Researcher: The starting design is an antibody Fv against primosomal replication protein N, with each chain numbered sequentially.

The target is: MNRMVLQAAVIERGAMRYTPAGLPALDLRLEHESTVTEAGHPRKLRLELKAVVIGPLAQRVNQVELGVPQQFAGFLASQRNGRGVVLHITELL

The starting design is: VH: EVTLKESGPALVKPTQTLTLTCTFSGFLIEEADIGVGWIRQPPGKALEWLANIASDDLKFYNPSLKNRLTISKDTSKNQVVLTMTNMDPVDTATYYCARFSEFEETVWGQGTMVTVSS VL: DIQMTQSPSSLSASVGDRVTITCLASEDIKDELAWYQQKPGKAPKLLIYAADDLQSGVPSRFSGSGSGTDYTLTISSLQPEDFATYYCQQTSKPWLTFGGGTKVEIK

Predicted starting complex, target first:
């Protein structure tokens, strides 16, 4: 199982591009803040995360208001160049 | 291992329609961000992209040839088919199919030579 | 429609030389550019993707650079096996346009 749900704001959004296969794609940087419970104690956390949307959903994500929290769902994968992790967004919840 | 192989006639007469089949293995055409495309190369000349087909039946054609090209897929047979109408001797070329992906390397078939002459 | 202008169309060089090949796009392609090597009678082989990312298994003497509309492939020390034709390809739009090619010949 590799499914992630994250409430985050888009803080950077690239221009619409196309993959080598011809699908629309959009590169994003997301920002998340929350307080969670870890080992029975509250933990404040802040996260910036690279994300990508590939396919028809890219058009909808291209219209998302910057800086406004939205719920995103998708999966985590390694970047092709091996330099980190990226969230592949598959749903707007 | 990903492989692709082109098949079709080696000789076509002017005005006829060329049909080429790309048979592949090691991937499914319906996988996310997978495309299969056709590229040709006339003898001693540059590569020319012809068409791509991807998941969700998304298709793109070289604008200079779009009225002559049709690309389709048969997912059950692991095949992509290109047809090109009204062939002319200038269309003599090696025709390649290739798999394109954002996240995996491009893989090419070996190519098939198509000669257009009387 | 994006045009890719590749130069030079051919060049001659000696083993050990530094070779550069230029590719100009008719509009900003945002580093969505690949470089291919093709030897006679064979399918093209990917060298560089995303303008400067080296494909696995490709020797480090190959490198890519550039941004916007101007891109360069460099071979830092030409080897006998690098005698080939090189093509750039834009991957910014779904109609994957190739450059006209550069034939590299060994003197």

How does it sit?

Modeller: Every structure and outcome here is a prediction, with no binding measurements behind it. The Fv gathers around target residues 17 to 23. Heavy-chain E102 and light-chain E32 form salt bridges with target R17, and heavy-chain F100 and N52 meet target P20. Heavy-chain F103 lies against target I54 and H88, while light-chain Y49 and Q55 reach target R80 in a loop.

Researcher: Heavy-chain E105, in CDR-H3, only grazes target R80. How does the E105I candidate compare with the starting baseline in predicted affinity?

Modeller: It falls far short, and no reliable pose emerges. So faint a contact hardly explains this, though the negative charge may matter near target R80.

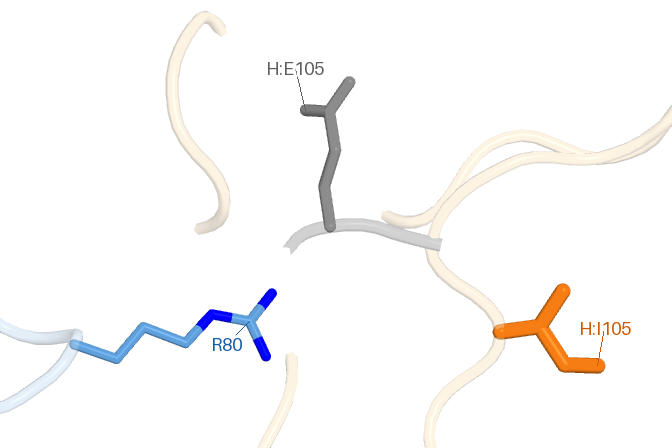
Heavy-chain E105I is overlaid on the earlier pose, with the old side chain gray, the new one orange and target R80 blue. Throughout, dashed lines are the polar contacts of just the one model drawn; only those that persist from model to model count as bonds in the text.

Researcher: Heavy-chain F103 rests on target I54 and H88. What does F103T do to predicted affinity?

Modeller: It leaves it about the same, so the baseline stays. Threonine only brushes target R80 and H88, which suggests that the ring's packing is dispensable in this design.

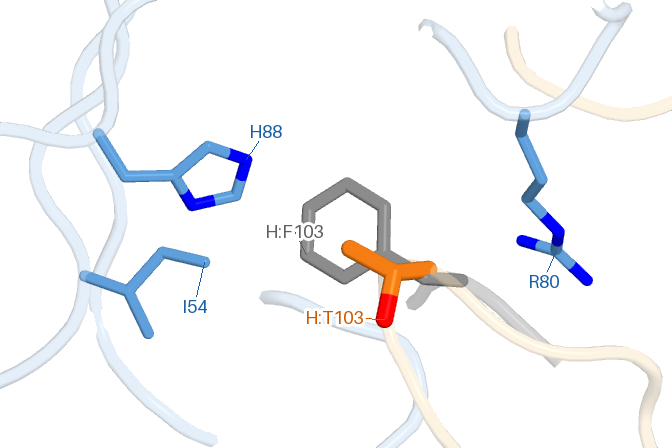
Heavy-chain F103T is shown with target I54, R80 and H88.

Researcher: Heavy-chain D33 touches target T19 and I54, and heavy-chain E102 meets target R17 and T19. Light-chain D53 grazes target N81, and light-chain Q55 hydrogen-bonds to target R80. Do heavy-chain D33Q and E102S with light-chain D53T and Q55G tighten or loosen the modelled complex?

Modeller: They loosen it greatly, leaving the placement uncertain. Removing a salt bridge and hydrogen-bonding groups together is a plausible cause, but no single change can be blamed.

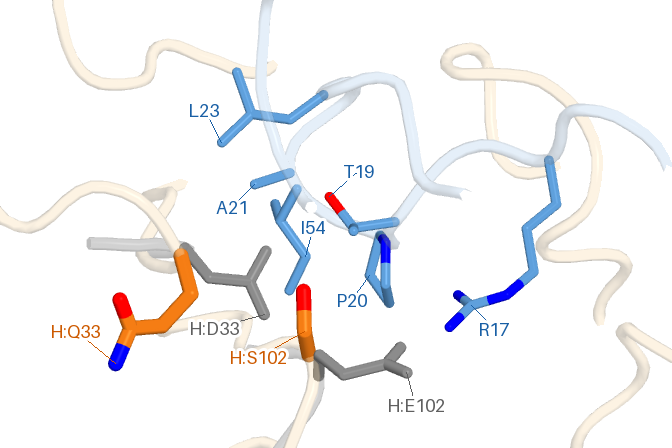
Heavy-chain E102S and D33Q appear with target R17, T19, P20, A21, L23 and I54.

Researcher: Consider heavy-chain D33Y, F100I, S101M and F103T. The original residues touch, respectively, target T19 and I54; P20; P20 and R80 faintly; and I54 and H88. Is the effect on predicted affinity positive, negative or null?

Modeller: Negative, with no dependable pose. F103T alone makes little difference, so I suspect the other changes or the combination.

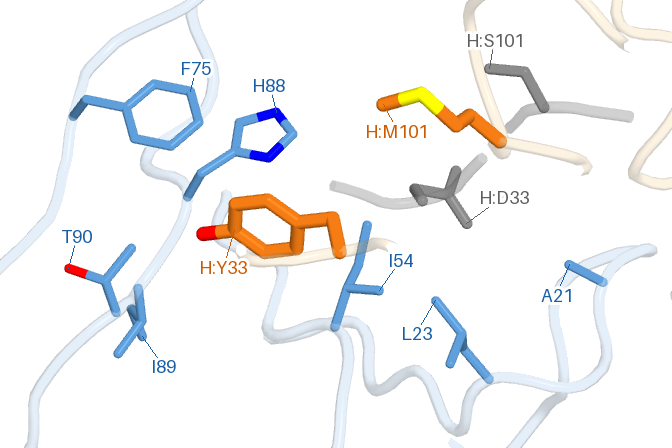
Heavy-chain D33Y and S101M are drawn with target residues including A21, L23, I54 and H88.

Researcher: Light-chain P94, in CDR-L3, lies against target Y18. How does P94K compare with the baseline in expected affinity?

Modeller: It outperforms the baseline and is carried forward. Lysine also lies against target Y18, so the contacts leave the gain unexplained. Its long, positively charged side chain may suit the aromatic ring, or the loop may relax without proline.

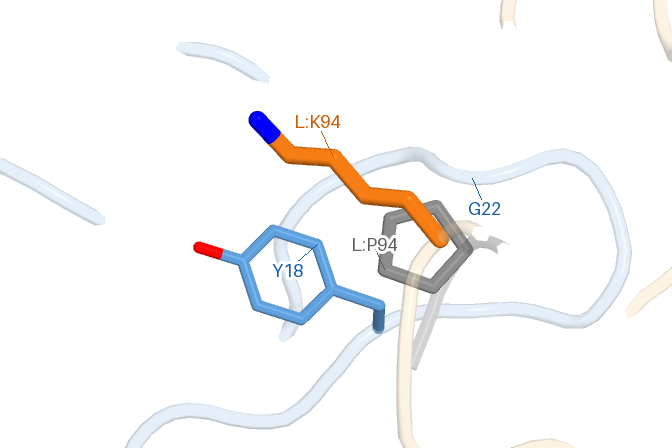
Light-chain P94K is shown with target Y18 and G22.

Researcher: Heavy-chain S101, in CDR-H3, skims target P20 and R80. What does S101D do to computed affinity?

Modeller: It reduces it, so serine stays. Aspartate skims only target P20. Heavy-chain F100 gains packing against target A21, but light-chain E32 and D53 lose theirs against target R17 and N81, respectively. The added charge may shift how the Fv sits.

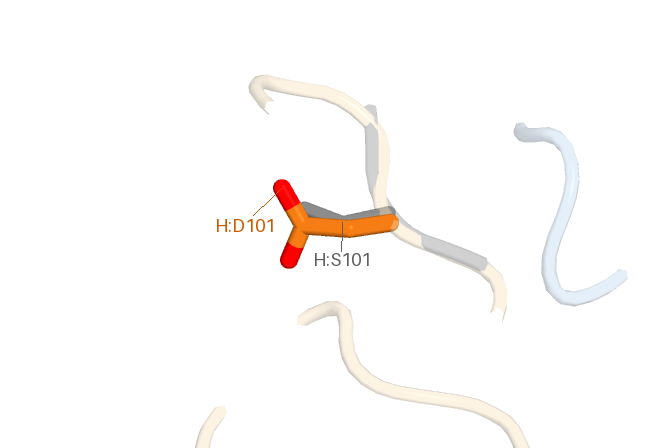
Heavy-chain S101D is shown with no target residue near enough to draw.

Researcher: Light-chain T91, in CDR-L3, lightly touches target Y18, T19 and P20. Does T91I tighten or loosen the modelled complex?

Modeller: It loosens it, and the baseline stands. Isoleucine packs against target P20, but light-chain D53 loses its packing with target N81. The bulkier group may gain local contact at the expense of the wider fit.

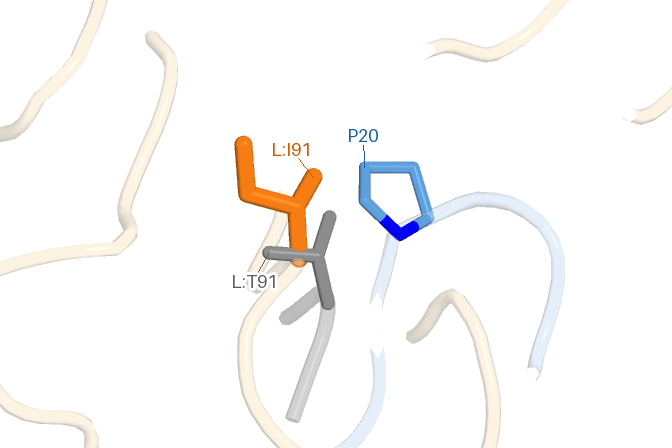
Light-chain T91I appears beside target P20.

Researcher: Light-chain E32, in CDR-L1, lies against target R17 and forms a salt bridge with it. Is the effect of E32R on predicted affinity positive, negative or null?

Modeller: Positive, and it joins light-chain P94K in the baseline. Arginine still lies against target R17, despite their like charges, and forms a salt bridge with target D27. Arginines can stack their flat ends, and the neighbouring acid probably offsets the repulsion.

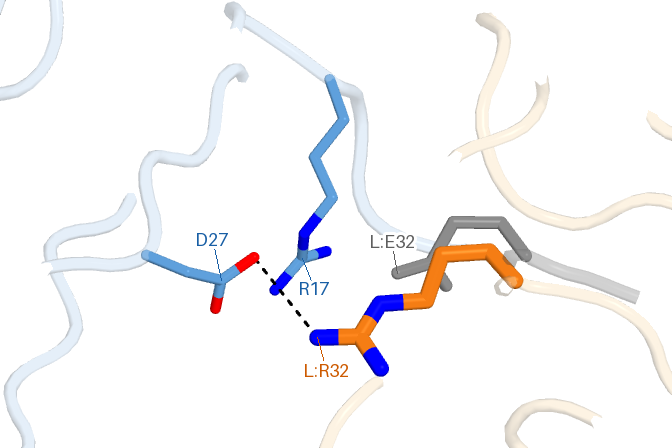
Light-chain E32R is drawn with target R17 and D27.

Researcher: Heavy-chain D33 now only brushes target T19, A21, L23 and I54, and heavy-chain I34 grazes target A21. Heavy-chain F60 and F100 rest on target G22 and P20, respectively. How does a candidate with heavy-chain D33L, I34L, F60P and F100M compare in predicted affinity?

Modeller: It falls far short of the baseline and cannot be placed with confidence. Proline may distort CDR-H2, and losing both rings may weaken packing, but these effects cannot be separated.

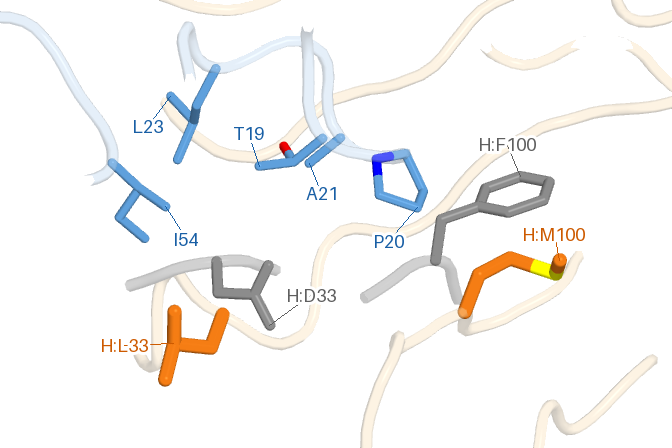
Heavy-chain D33L and F100M are overlaid on the earlier pose beside target T19, P20, A21, L23 and I54.

Researcher: Heavy-chain E102 pairs with target R17 and rests on target T19. Light-chain D53 now hydrogen-bonds to target N81, while light-chain K30 and K93 skim target A15 and Y18, respectively. What does heavy-chain E102A with light-chain K30E, D53G and K93T do to expected affinity?

Modeller: It reduces it sharply, with no trustworthy pose. Alanine cannot keep the salt bridge, nor glycine a side-chain hydrogen bond. Either loss could contribute, though neither is isolated.

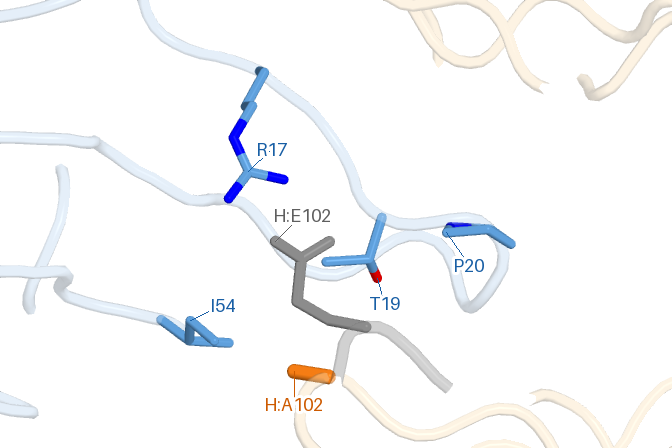
Heavy-chain E102A is shown with target R17, T19, P20 and I54.

Researcher: Heavy-chain E31 has no stable target contact, and heavy-chain F60 covers target G22. Light-chain K30 skims target A15, and light-chain Q55 hydrogen-bonds to target R80. Do heavy-chain E31T and F60I with light-chain K30Y and Q55E tighten or loosen the modelled complex?

Modeller: They tighten it, and all four enter the baseline. Light-chain E55 forms a salt bridge with target R80, and light-chain Y30 packs against target A15. Heavy-chain I60 covers target G22, now joined by heavy-chain L58, while heavy-chain T31 makes no lasting contact. Heavy-chain E102 comes near the like-charged target D27. The new salt bridge and packing plausibly help, but the credit belongs to the set.

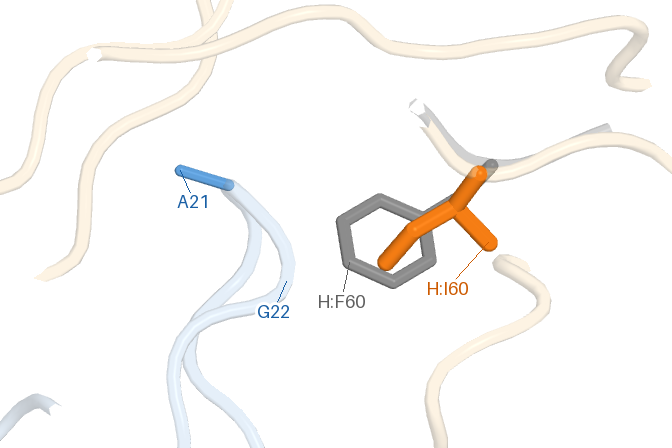
Heavy-chain F60I appears with target A21 and G22.

Researcher: Heavy-chain F103 now rests on target V52, I54 and H88. Is the effect of F103Y on computed affinity positive, negative or null?

Modeller: Negative, so phenylalanine stays. Tyrosine keeps target I54 and H88 and hydrogen-bonds to the latter, but loses target V52. The backbone hydrogen bond from heavy-chain E104 to target R80 also goes. Since the smaller threonine is tolerated in the starting design, the trouble may be extra length displacing the loop.

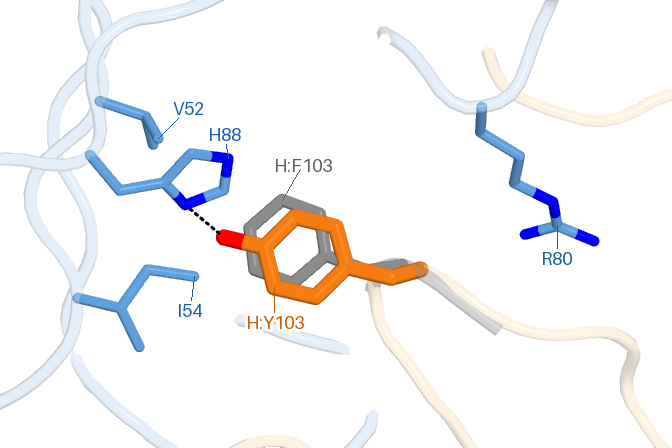
Heavy-chain F103Y is drawn with target V52, I54, R80 and H88.

Researcher: Light-chain T91 still brushes target Y18, T19 and P20. How does T91D compare with the baseline in predicted affinity?

Modeller: It falls far short. Aspartate grazes target Y18 and P20, while light-chain R32 loses its salt bridge to target D27 and heavy-chain F103 loses target V52. Taken with the isoleucine result, this suggests a position suited to something small and uncharged.

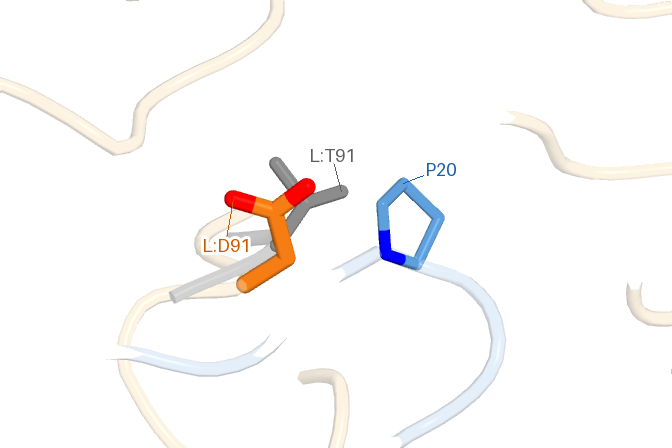
Light-chain T91D is shown beside target P20.

Researcher: Light-chain R32 lies against target R17 and pairs with target D27. What does R32A do to modelled affinity?

Modeller: It reduces it, so arginine stays. Alanine makes no lasting target contact. Light-chain T91 gains packing against target P20, but heavy-chain F103 loses target V52. Arginine's reach and salt bridge apparently outweigh the repulsion from target R17.

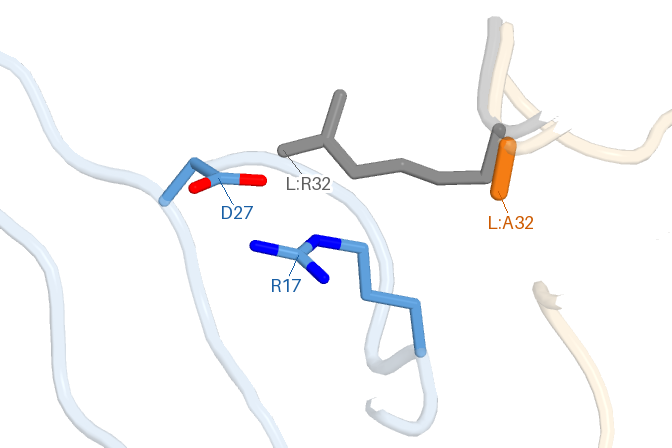
Light-chain R32A appears with target R17 and D27.

Researcher: Heavy-chain S101 skims target P20 and R80. Light-chain Y30 rests on target A15, light-chain R32 meets target R17 and D27, and light-chain D53 hydrogen-bonds to target N81. Does heavy-chain S101I with light-chain Y30N, R32S and D53Y tighten or loosen the modelled complex?

Modeller: It loosens it greatly, and no convincing pose remains. Losing the arginine probably contributes, given the alanine result, but the other changes may also cost something.

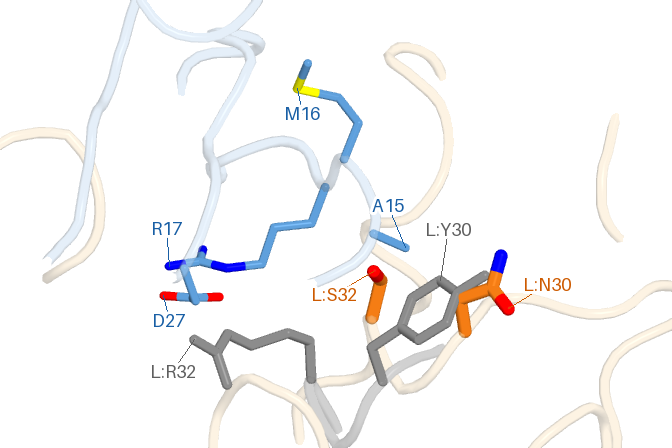
Light-chain R32S and Y30N are drawn with target A15, M16, R17 and D27.

Researcher: Which design comes out best overall?

Modeller: The one carrying heavy-chain E31T and F60I with light-chain K30Y, E32R, Q55E and P94K. It is predicted to be far better than the start, with moderate confidence in its interface.

Its sequence is: VH: EVTLKESGPALVKPTQTLTLTCTFSGFLIETADIGVGWIRQPPGKALEWLANIASDDLKIYNPSLKNRLTISKDTSKNQVVLTMTNMDPVDTATYYCARFSEFEETVWGQGTMVTVSS VL: DIQMTQSPSSLSASVGDRVTITCLASEDIYDRLAWYQQKPGKAPKLLIYAADDLESGVPSRFSGSGSGTDYTLTISSLQPEDFATYYCQQTSKKWLTFGGGTKVEIK

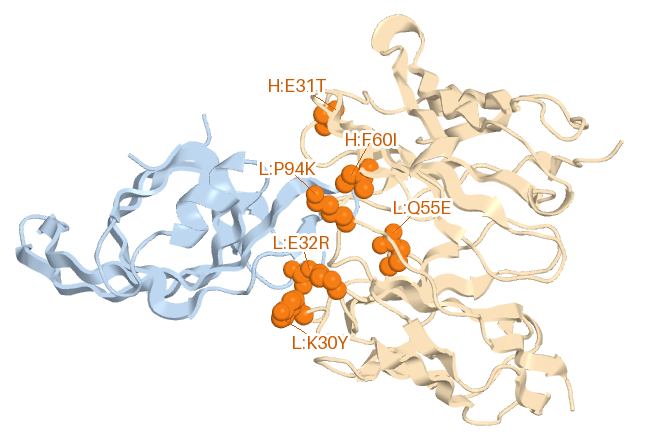
The whole final complex shows the target in pale blue and the binder in pale orange, with side chains that differ from the start as orange spheres.

Researcher: What does this target want from a binder?

Modeller: The predictions favor arginine at light-chain 32, spanning target R17 and D27, and lysine over proline at light-chain 94, against target Y18. Single changes support both. With less direct support, they favor acids at heavy-chain 102 and light-chain 53 and 55, facing target R17, N81 and R80, respectively. The same caution applies to aromatic or nonpolar packing from light-chain Y30 on target A15, heavy-chain F100 on target P20, and heavy-chain L58 and I60 around target G22.

Heavy-chain 103 accepts phenylalanine or, in the starting design, threonine, but fares worse with tyrosine. The predictions also favor keeping glutamate at heavy-chain 105 and small polar residues at heavy-chain 101 and light-chain 91, faint as their contacts are. They argue against aspartate at either of those small sites, isoleucine at heavy-chain 105 or light-chain 91, and stripping several polar contacts at once.